Editing a minibinder against an Enterococcus TetR regulator

We start with a 76-residue minibinder that lays two helices against a mostly helical patch of its target, a TetR-family transcriptional regulator from Enterococcus. Every structure and outcome we discuss is a model's prediction, untested by experiment.

Here is the target: MVRTKVYTKEKILNVAEKILVDKGFSNLTARNIADAMGISTQPIYLEFVNMDDLKRTLIKSLFHRMQLFYKADVGASDPVIALGLNFILFAQKHQKIYTALFMKAHGYEEELQQMLQTFFEERLLLDKKYVQMDKGKFVELFPKMVVIYLGLATAVTMKTIDLTKNQEIQLLSQLLIEE

And here is the starting design: MSKKLLSIKLKVITAAGVVFARIWFAEEKKEEKNKGGGKSKGSKFFRYFLKQLLKELKKLYKKVKKEEKKEEKKKK

Backbone model:
């Protein structure tokens, strides 16, 4: 089965990502994408129902890239700590994408929350320590994970604190695992 | 207990607060630009995580108060 439209859709999303990262969500319009590609807007609407569809697809694509960035061996066996270390690494290696997803409003934050929740739960359920964890306990843990991961990743990336990897592990453990 | 460690924990929570405040204030500006058409008082996203942020600040504040009590007892 030939997927010629996949390459066109992928090119549109690549341009859209650059606009999002450089200029923000308010500048992500069919006109701006088309102008950057040197085309009319019609090919964009052949691939996407509307701009909301494009924007949701872009957010999902960027989040998927974050999932693929995930490294299982980051120096901690506990997935709650490993997720935090990966959050910091992603923020440092992909600062523009991190900023676009997590530090600026885009209107799709509830979808992003759901994707994070699913991803974190998947990682925890693969580990013997958490595979039997009550769903209610995860519901309580999840917002704490997000707050601590974002706070730590932002503080480290902006250099308002200077931490070794061992100190990052200690903080994650003290803030998320120890009472 | 290390005052330095407590200070670092507070900096982490403060950084999270700045991120969530940026999202909330950007949503308010967006609504102003939309000619008063906005009905949202802020993102459900922001309020959902703000509750957890305040919970963490409360825990840290309690620890600060405990350390102040210990120092007062040592002076007696």
């Amino acid at each position: 089965m030939v997927r010629t439209k996949v390459y066109t859709k992928e090119k549109i999303l690549n341009v859209a990502e650059k606009i999002l990262v450089d200029k923000g969500f308010s500048n992500l319009t069919a006109r701006n994408i088309a102008d950057a590609m040197g085309i009319s807007t019609q090919p964009i609407y052949l691939e996407f129902v509307n701009m909301d569809d494009l924007k949701r697809t872009l957010i999902k694509s960027l989040f998927h890239r974050m999932q693929l960035f995930y490294k299982a061996d980051v120096g901690a066996s506990d997935p709650v700590i490993a997720l935090g270390l990966n959050f910091i690494l992603f923020a440092q290696k992909h600062q523009k994408i991190y900023t676009a997803l997590f530090m600026k409003a885009h209107g799709y934050e509830e979808e992003l929350q759901q994707m994070l929740q699913t991803f974190f739960e998947e990682r925890l359920l693969l580990d013997k320590k958490y595979v039997q964890m009550d769903k209610g306990k995860f519901v309580e843990l999840f917002p704490k994970m997000v707050v601590i991961y974002l706070g730590l990743a932002t503080a480290v990336t902006m250099k308002t604190i200077d931490l070794t990897k061992n100190q990052e592990i200690q903080l994650l453990s003290q803030l998320l695992i120890e009472e | 207990m290390s005052k330095k460690l407590l200070s670092i924990k507070l900096k982490v929570i403060t950084a999270a607060g700045v991120v969530f405040a940026r999202i909330w204030f950007a949503e308010e500006k967006k609504e102003e630009k939309n000619k008063g058409g906005g009905k949202s008082k802020g993102s459900k996203f922001f309020r959902y995580f703000l509750k957890q942020l305040l919970k963490e600040l409360k825990k840290l504040y309690k620890k600060v108060k405990k350390e102040e009590k210990k120092e007062e007892k040592k002076k007696k």

The binder's first helix sets V12, A15, A16, V19 and F20 along the target's largely nonpolar stretch from V147 to A155. Its second helix brings F45, Y48 and F49 to the region around target Q113 and P143. Each mutant is built on the best design so far, the current lead, and compared with it. Edits are always in the binder.

Mutant 1. We begin with L5->I and Y48->T. L5 only grazes target L171 and Q174, while Y48 rests on target Q113 and P143. What this pair does, basically, is sharply reduce predicted binding. The model finds no reliable placement for the binder, so we have no new contacts to read, and the pair alone cannot tell us which edit matters.

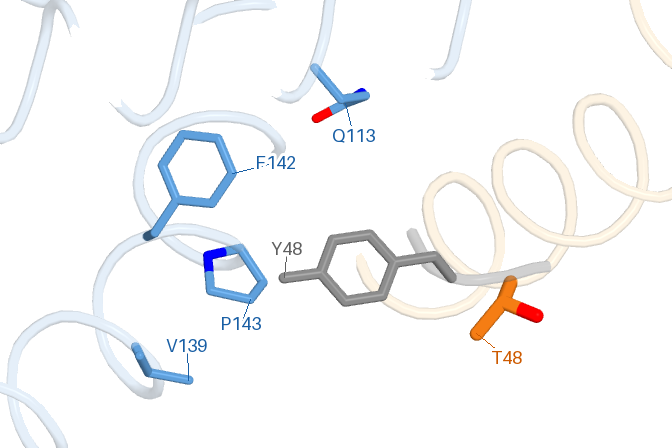
Y48->T beside target Q113 and P143, with the old side chain in gray, the new one in orange and target residues in blue. The close-ups each come from a single predicted structure, whose polar contacts are dashed; the discussion ignores those that don't recur across predictions.

Mutant 2. Now take L5->I alone, at that light contact with target L171 and Q174. Once this edit is made, the modelled interaction is badly undermined, and the binder again has no convincing placement. So slight a contact doesn't explain so large a loss, but we learn that even swapping leucine for its isomer can matter.

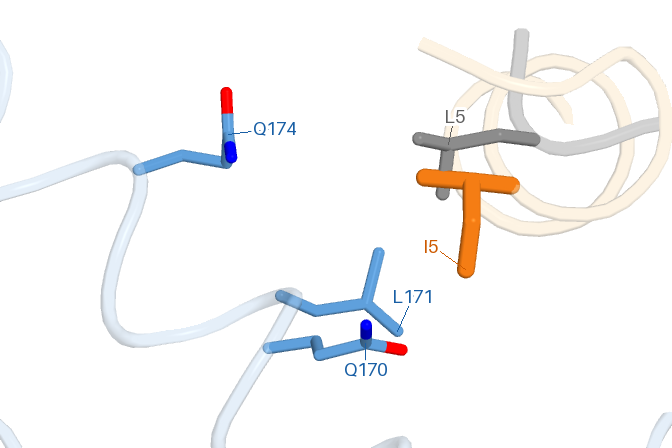
L5->I near target Q170, L171 and Q174.

Mutant 3. Y48->W enlarges the ring that lies against target Q113 and P143. With this edit, the binder is predicted to grip the target far worse. No trustworthy arrangement emerges. Perhaps the site suits a ring of tyrosine's size, with tryptophan too bulky and threonine too short, though threonine came with another damaging edit.

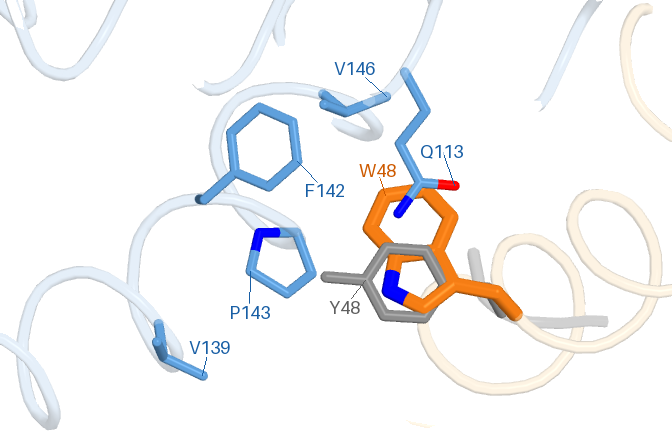
Y48->W with target Q113, F142, P143 and V146.

Mutant 4. A16->L and F20->A shift bulk by one turn along the first helix. Both original residues touch target V147, and F20 also reaches target L150. Model output for this pair: severely impaired binding, with no dependable bound structure. Leucine may crowd a close approach, or alanine may leave a hole where the ring sat; we can't separate the two.

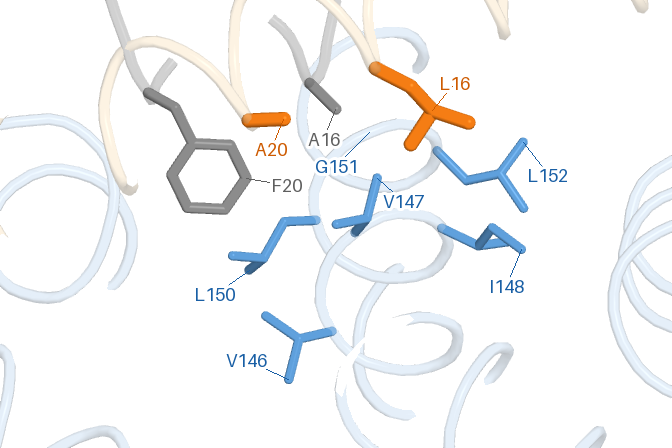
A16->L and F20->A along the target stretch from V146 to L152.

Mutant 5. Next come F20->Y, adding a hydroxyl to the ring on target V147 and L150, and E27->A, removing a negative charge near target E109. Introducing these will, by prediction, greatly lower binding. The binder's position becomes uncertain. A hydroxyl among nonpolar side chains could be costly, and E27 could be more useful than its charge suggests.

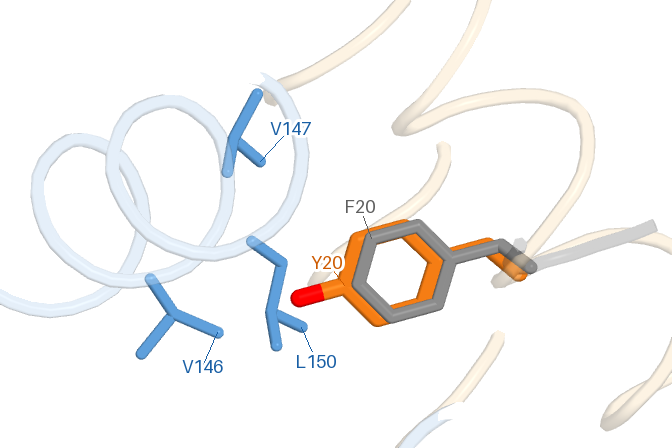
F20->Y facing target V146, V147 and L150.

Mutant 6. Here we have L5->T, at the edge by target L171 and Q174, and Q52->R, where glutamine lies across target P143, K144 and V147. This variant, set against the current lead, is a far weaker binder in the model, which cannot place it reliably. Arginine might repel target K144, but we've seen that an edit at position 5 can be enough alone.

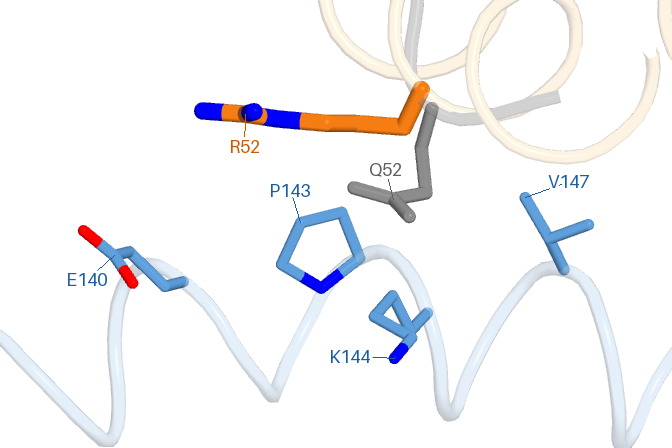
Q52->R among target E140, P143, K144 and V147.

Mutant 7. L5->Y changes that same edge residue, and V12->L lengthens a side chain nestled against target G151 and L152. What these edits do, basically, is cut computed binding drastically. There is no credible complex to inspect. Glycine lets a helix come very close, so leucine may not fit there, although position 5 again clouds the reading.

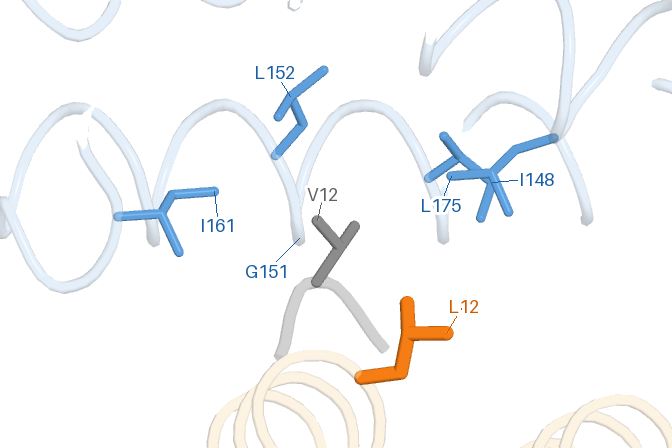
V12->L near target I148, G151 and L152, with the mutant superimposed on the earlier design's pose.

Mutant 8. Still working from the starting design, we try A15->T, where alanine meets target G151, T154 and A155. Once this edit is made, the predicted interaction is strengthened, and this becomes the current lead. Threonine keeps the same neighbours and plausibly fills the space more fully. Nearby, binder K11 gains a hydrogen bond to the backbone of target T160, and binder V19 moves from target T154 to L150.

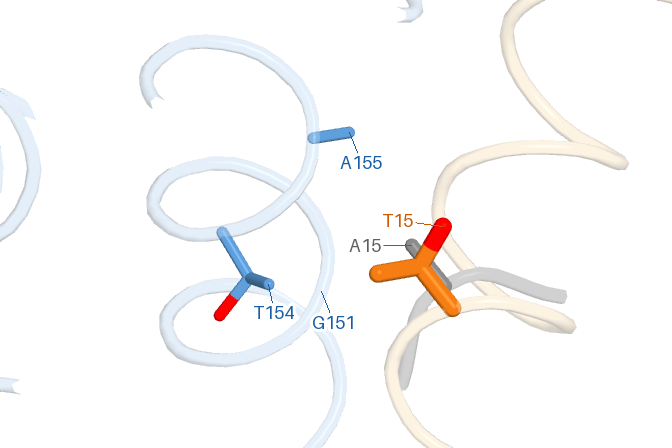
A15->T against target G151, T154 and A155.

Mutant 9. On the second helix we make G42->A and F45->W. G42 has no lasting target contact, and in the current lead F45 touches target E110 and Q113. With these edits, the binder is expected to grip the target better, so both are carried forward with T15. W45 lies against target E109, while A42 stays off the interface. Binder E27 now contacts target A105 and hydrogen-bonds to the backbone of H106 and G107 in the same loop. Alanine may steady the helix, and the larger ring may seat it better, but neither edit is tested alone.

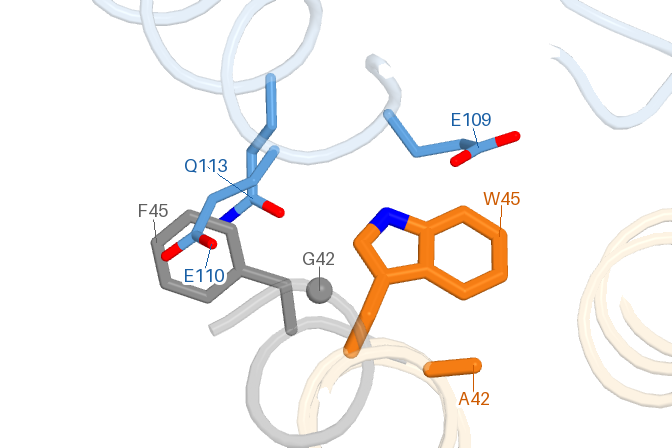
F45->W and G42->A, with target E109, E110 and Q113.

Mutant 10. Consider L6->S and F49->L. L6 makes no consistent contact, whereas F49 spans target Q113, P143 and V146. Model output for the pair: heavily impaired binding. S6 remains uninvolved, and L49 reaches only V146. Some packing appears elsewhere, but binder V12 loses target I148, V19 loses target L150, and E27 loses its bond to target H106. The missing ring is the likelier cause, though serine could also weaken the first helix.

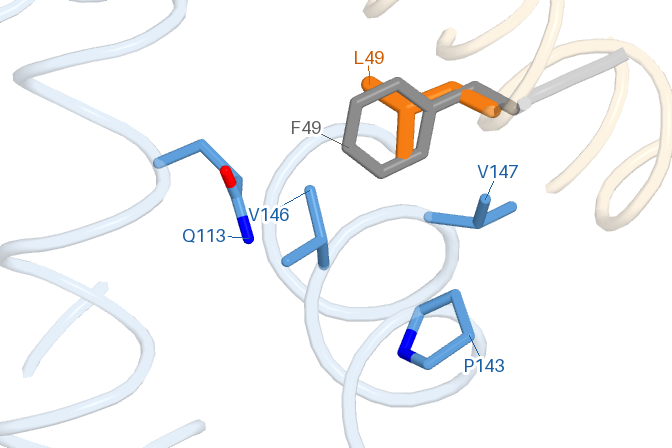
F49->L beside target Q113, P143, V146 and V147.

Mutant 11. K30->R keeps the positive charge on a residue that just brushes target A105 and H106. Introducing it will, the model says, leave binding roughly intact, and the current lead keeps its lysine. Arginine skims those residues and target G107, while binder V19 picks up target M103. Presumably neither side chain engages the loop enough to matter.

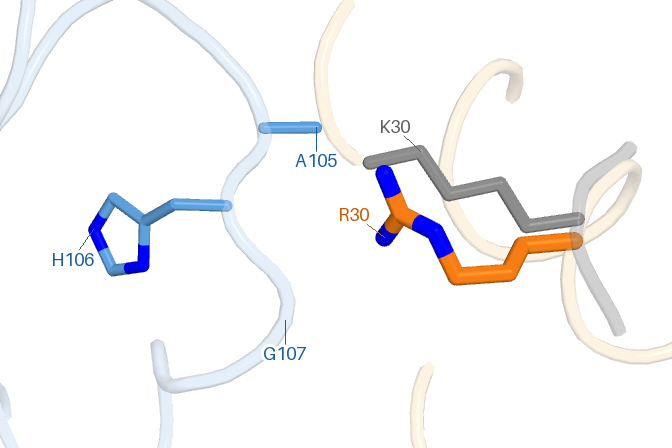
K30->R by target A105, H106 and G107.

Mutant 12. E27->K reverses the charge of the residue that bonds to the target's loop backbone and sits close to target E109. With it comes F49->M, replacing the ring on target Q113, P143 and V146. This variant, set against the current lead, is predicted to be a much weaker binder. K27 hardly reaches the target, and M49 loses Q113; a new salt bridge from binder K63 to target E179 doesn't compensate. Lysine cannot accept backbone hydrogen bonds as glutamate can, which may outweigh the better charge match, but the lost ring could matter as much.

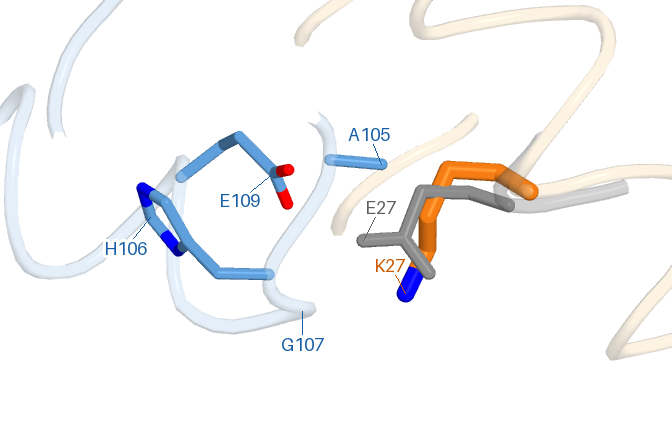
E27->K with target A105, H106, G107 and E109.

Mutant 13. I23->L moves a branch point in a side chain tucked against target M103, K104, A105 and E109. What this edit does, basically, is reduce modelled binding by a wide margin. Leucine retains only K104 and A105, and binder E27 loses its packing on A105 and its bond to target H106. Isoleucine's shape seems to fit this loop and help position E27.

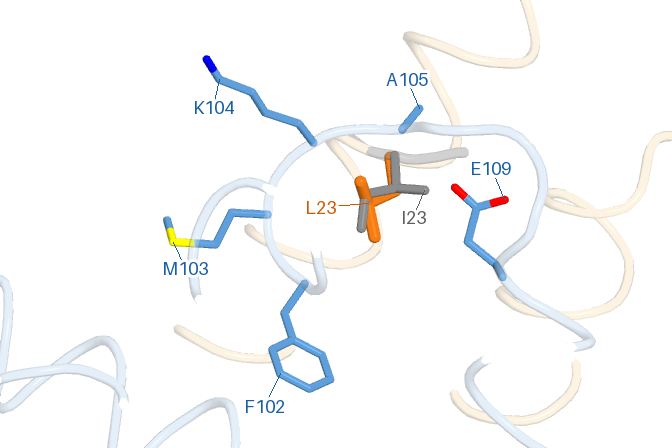
I23->L beside target M103, K104, A105 and E109.

Mutant 14. F20->M and Y48->V replace two aromatic rings, the first on target V147 and L150, the second on target Q113 and P143. Once these edits are made, the computed interaction is undermined. M20 keeps both partners, V48 loses Q113, and the bond from binder E27 to target H106 disappears again. That fits a preference for tyrosine's size at position 48, although methionine's flexibility may contribute.

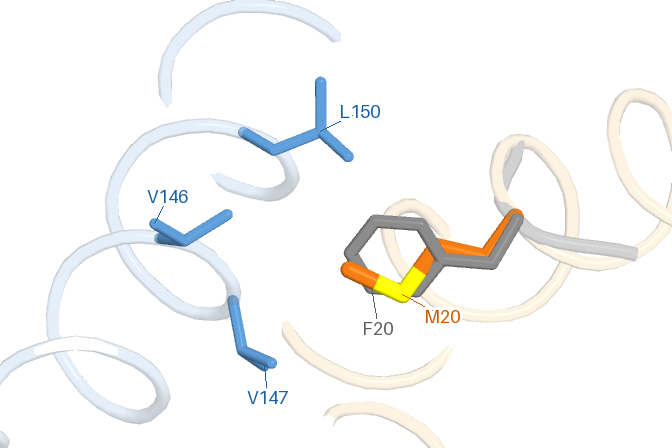
F20->M facing target V146, V147 and L150.

Mutant 15. Q52->I puts a nonpolar residue where glutamine meets target P143, K144 and V147, and E56->Q neutralizes a glutamate resting against K144. With these edits, the binder grips the target worse in the prediction. I52 keeps the same neighbours, while Q56 only brushes target K144, I148 and L175. Losing an attraction to that lysine is a plausible cause, as is losing polarity at position 52.

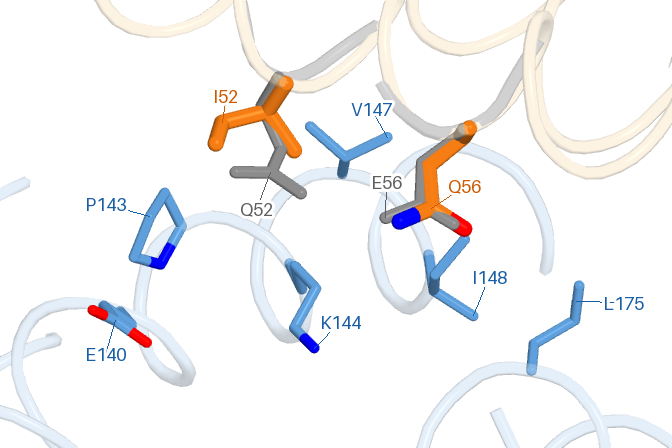
Q52->I and E56->Q around target P143, K144, V147 and I148.

Our best design overall is therefore mutant 9, carrying A15->T, G42->A and F45->W. It is predicted to bind far better than the starting design, with a confidently modelled interface.

Here is its sequence: MSKKLLSIKLKVITTAGVVFARIWFAEEKKEEKNKGGGKSKASKWFRYFLKQLLKELKKLYKKVKKEEKKEEKKKK

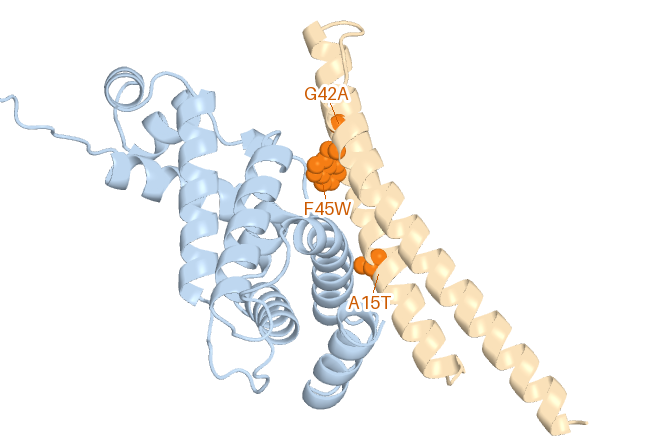
The whole final complex, with the target in pale blue, the binder in pale orange, and binder T15, A42 and W45 as orange spheres.

So what does this target want? On the first helix, the predictions favor compact side chains, V12, T15 and A16, along target V147 to A155, with nonpolar V19 and F20 covering target L150. Binder I8 and K9 rest on target L171, though neither is edited here. At the target's loop, the model prefers isoleucine's shape at position 23, and the best design keeps a hydrogen-bond acceptor, E27, despite the like charge nearby.

On the second helix, the predictions favor A42 together with W45, aromatic Y48 and F49 over target Q113 and P143, and polar Q52 and acidic E56 beside target K144. The clearest edits to avoid, each tried alone, are L5->I, I23->L and Y48->W. With less certainty, since these edits come in pairs, the predictions also argue against enlarging positions 12 and 16, removing the interface rings, or giving up the glutamates at 27 and 56.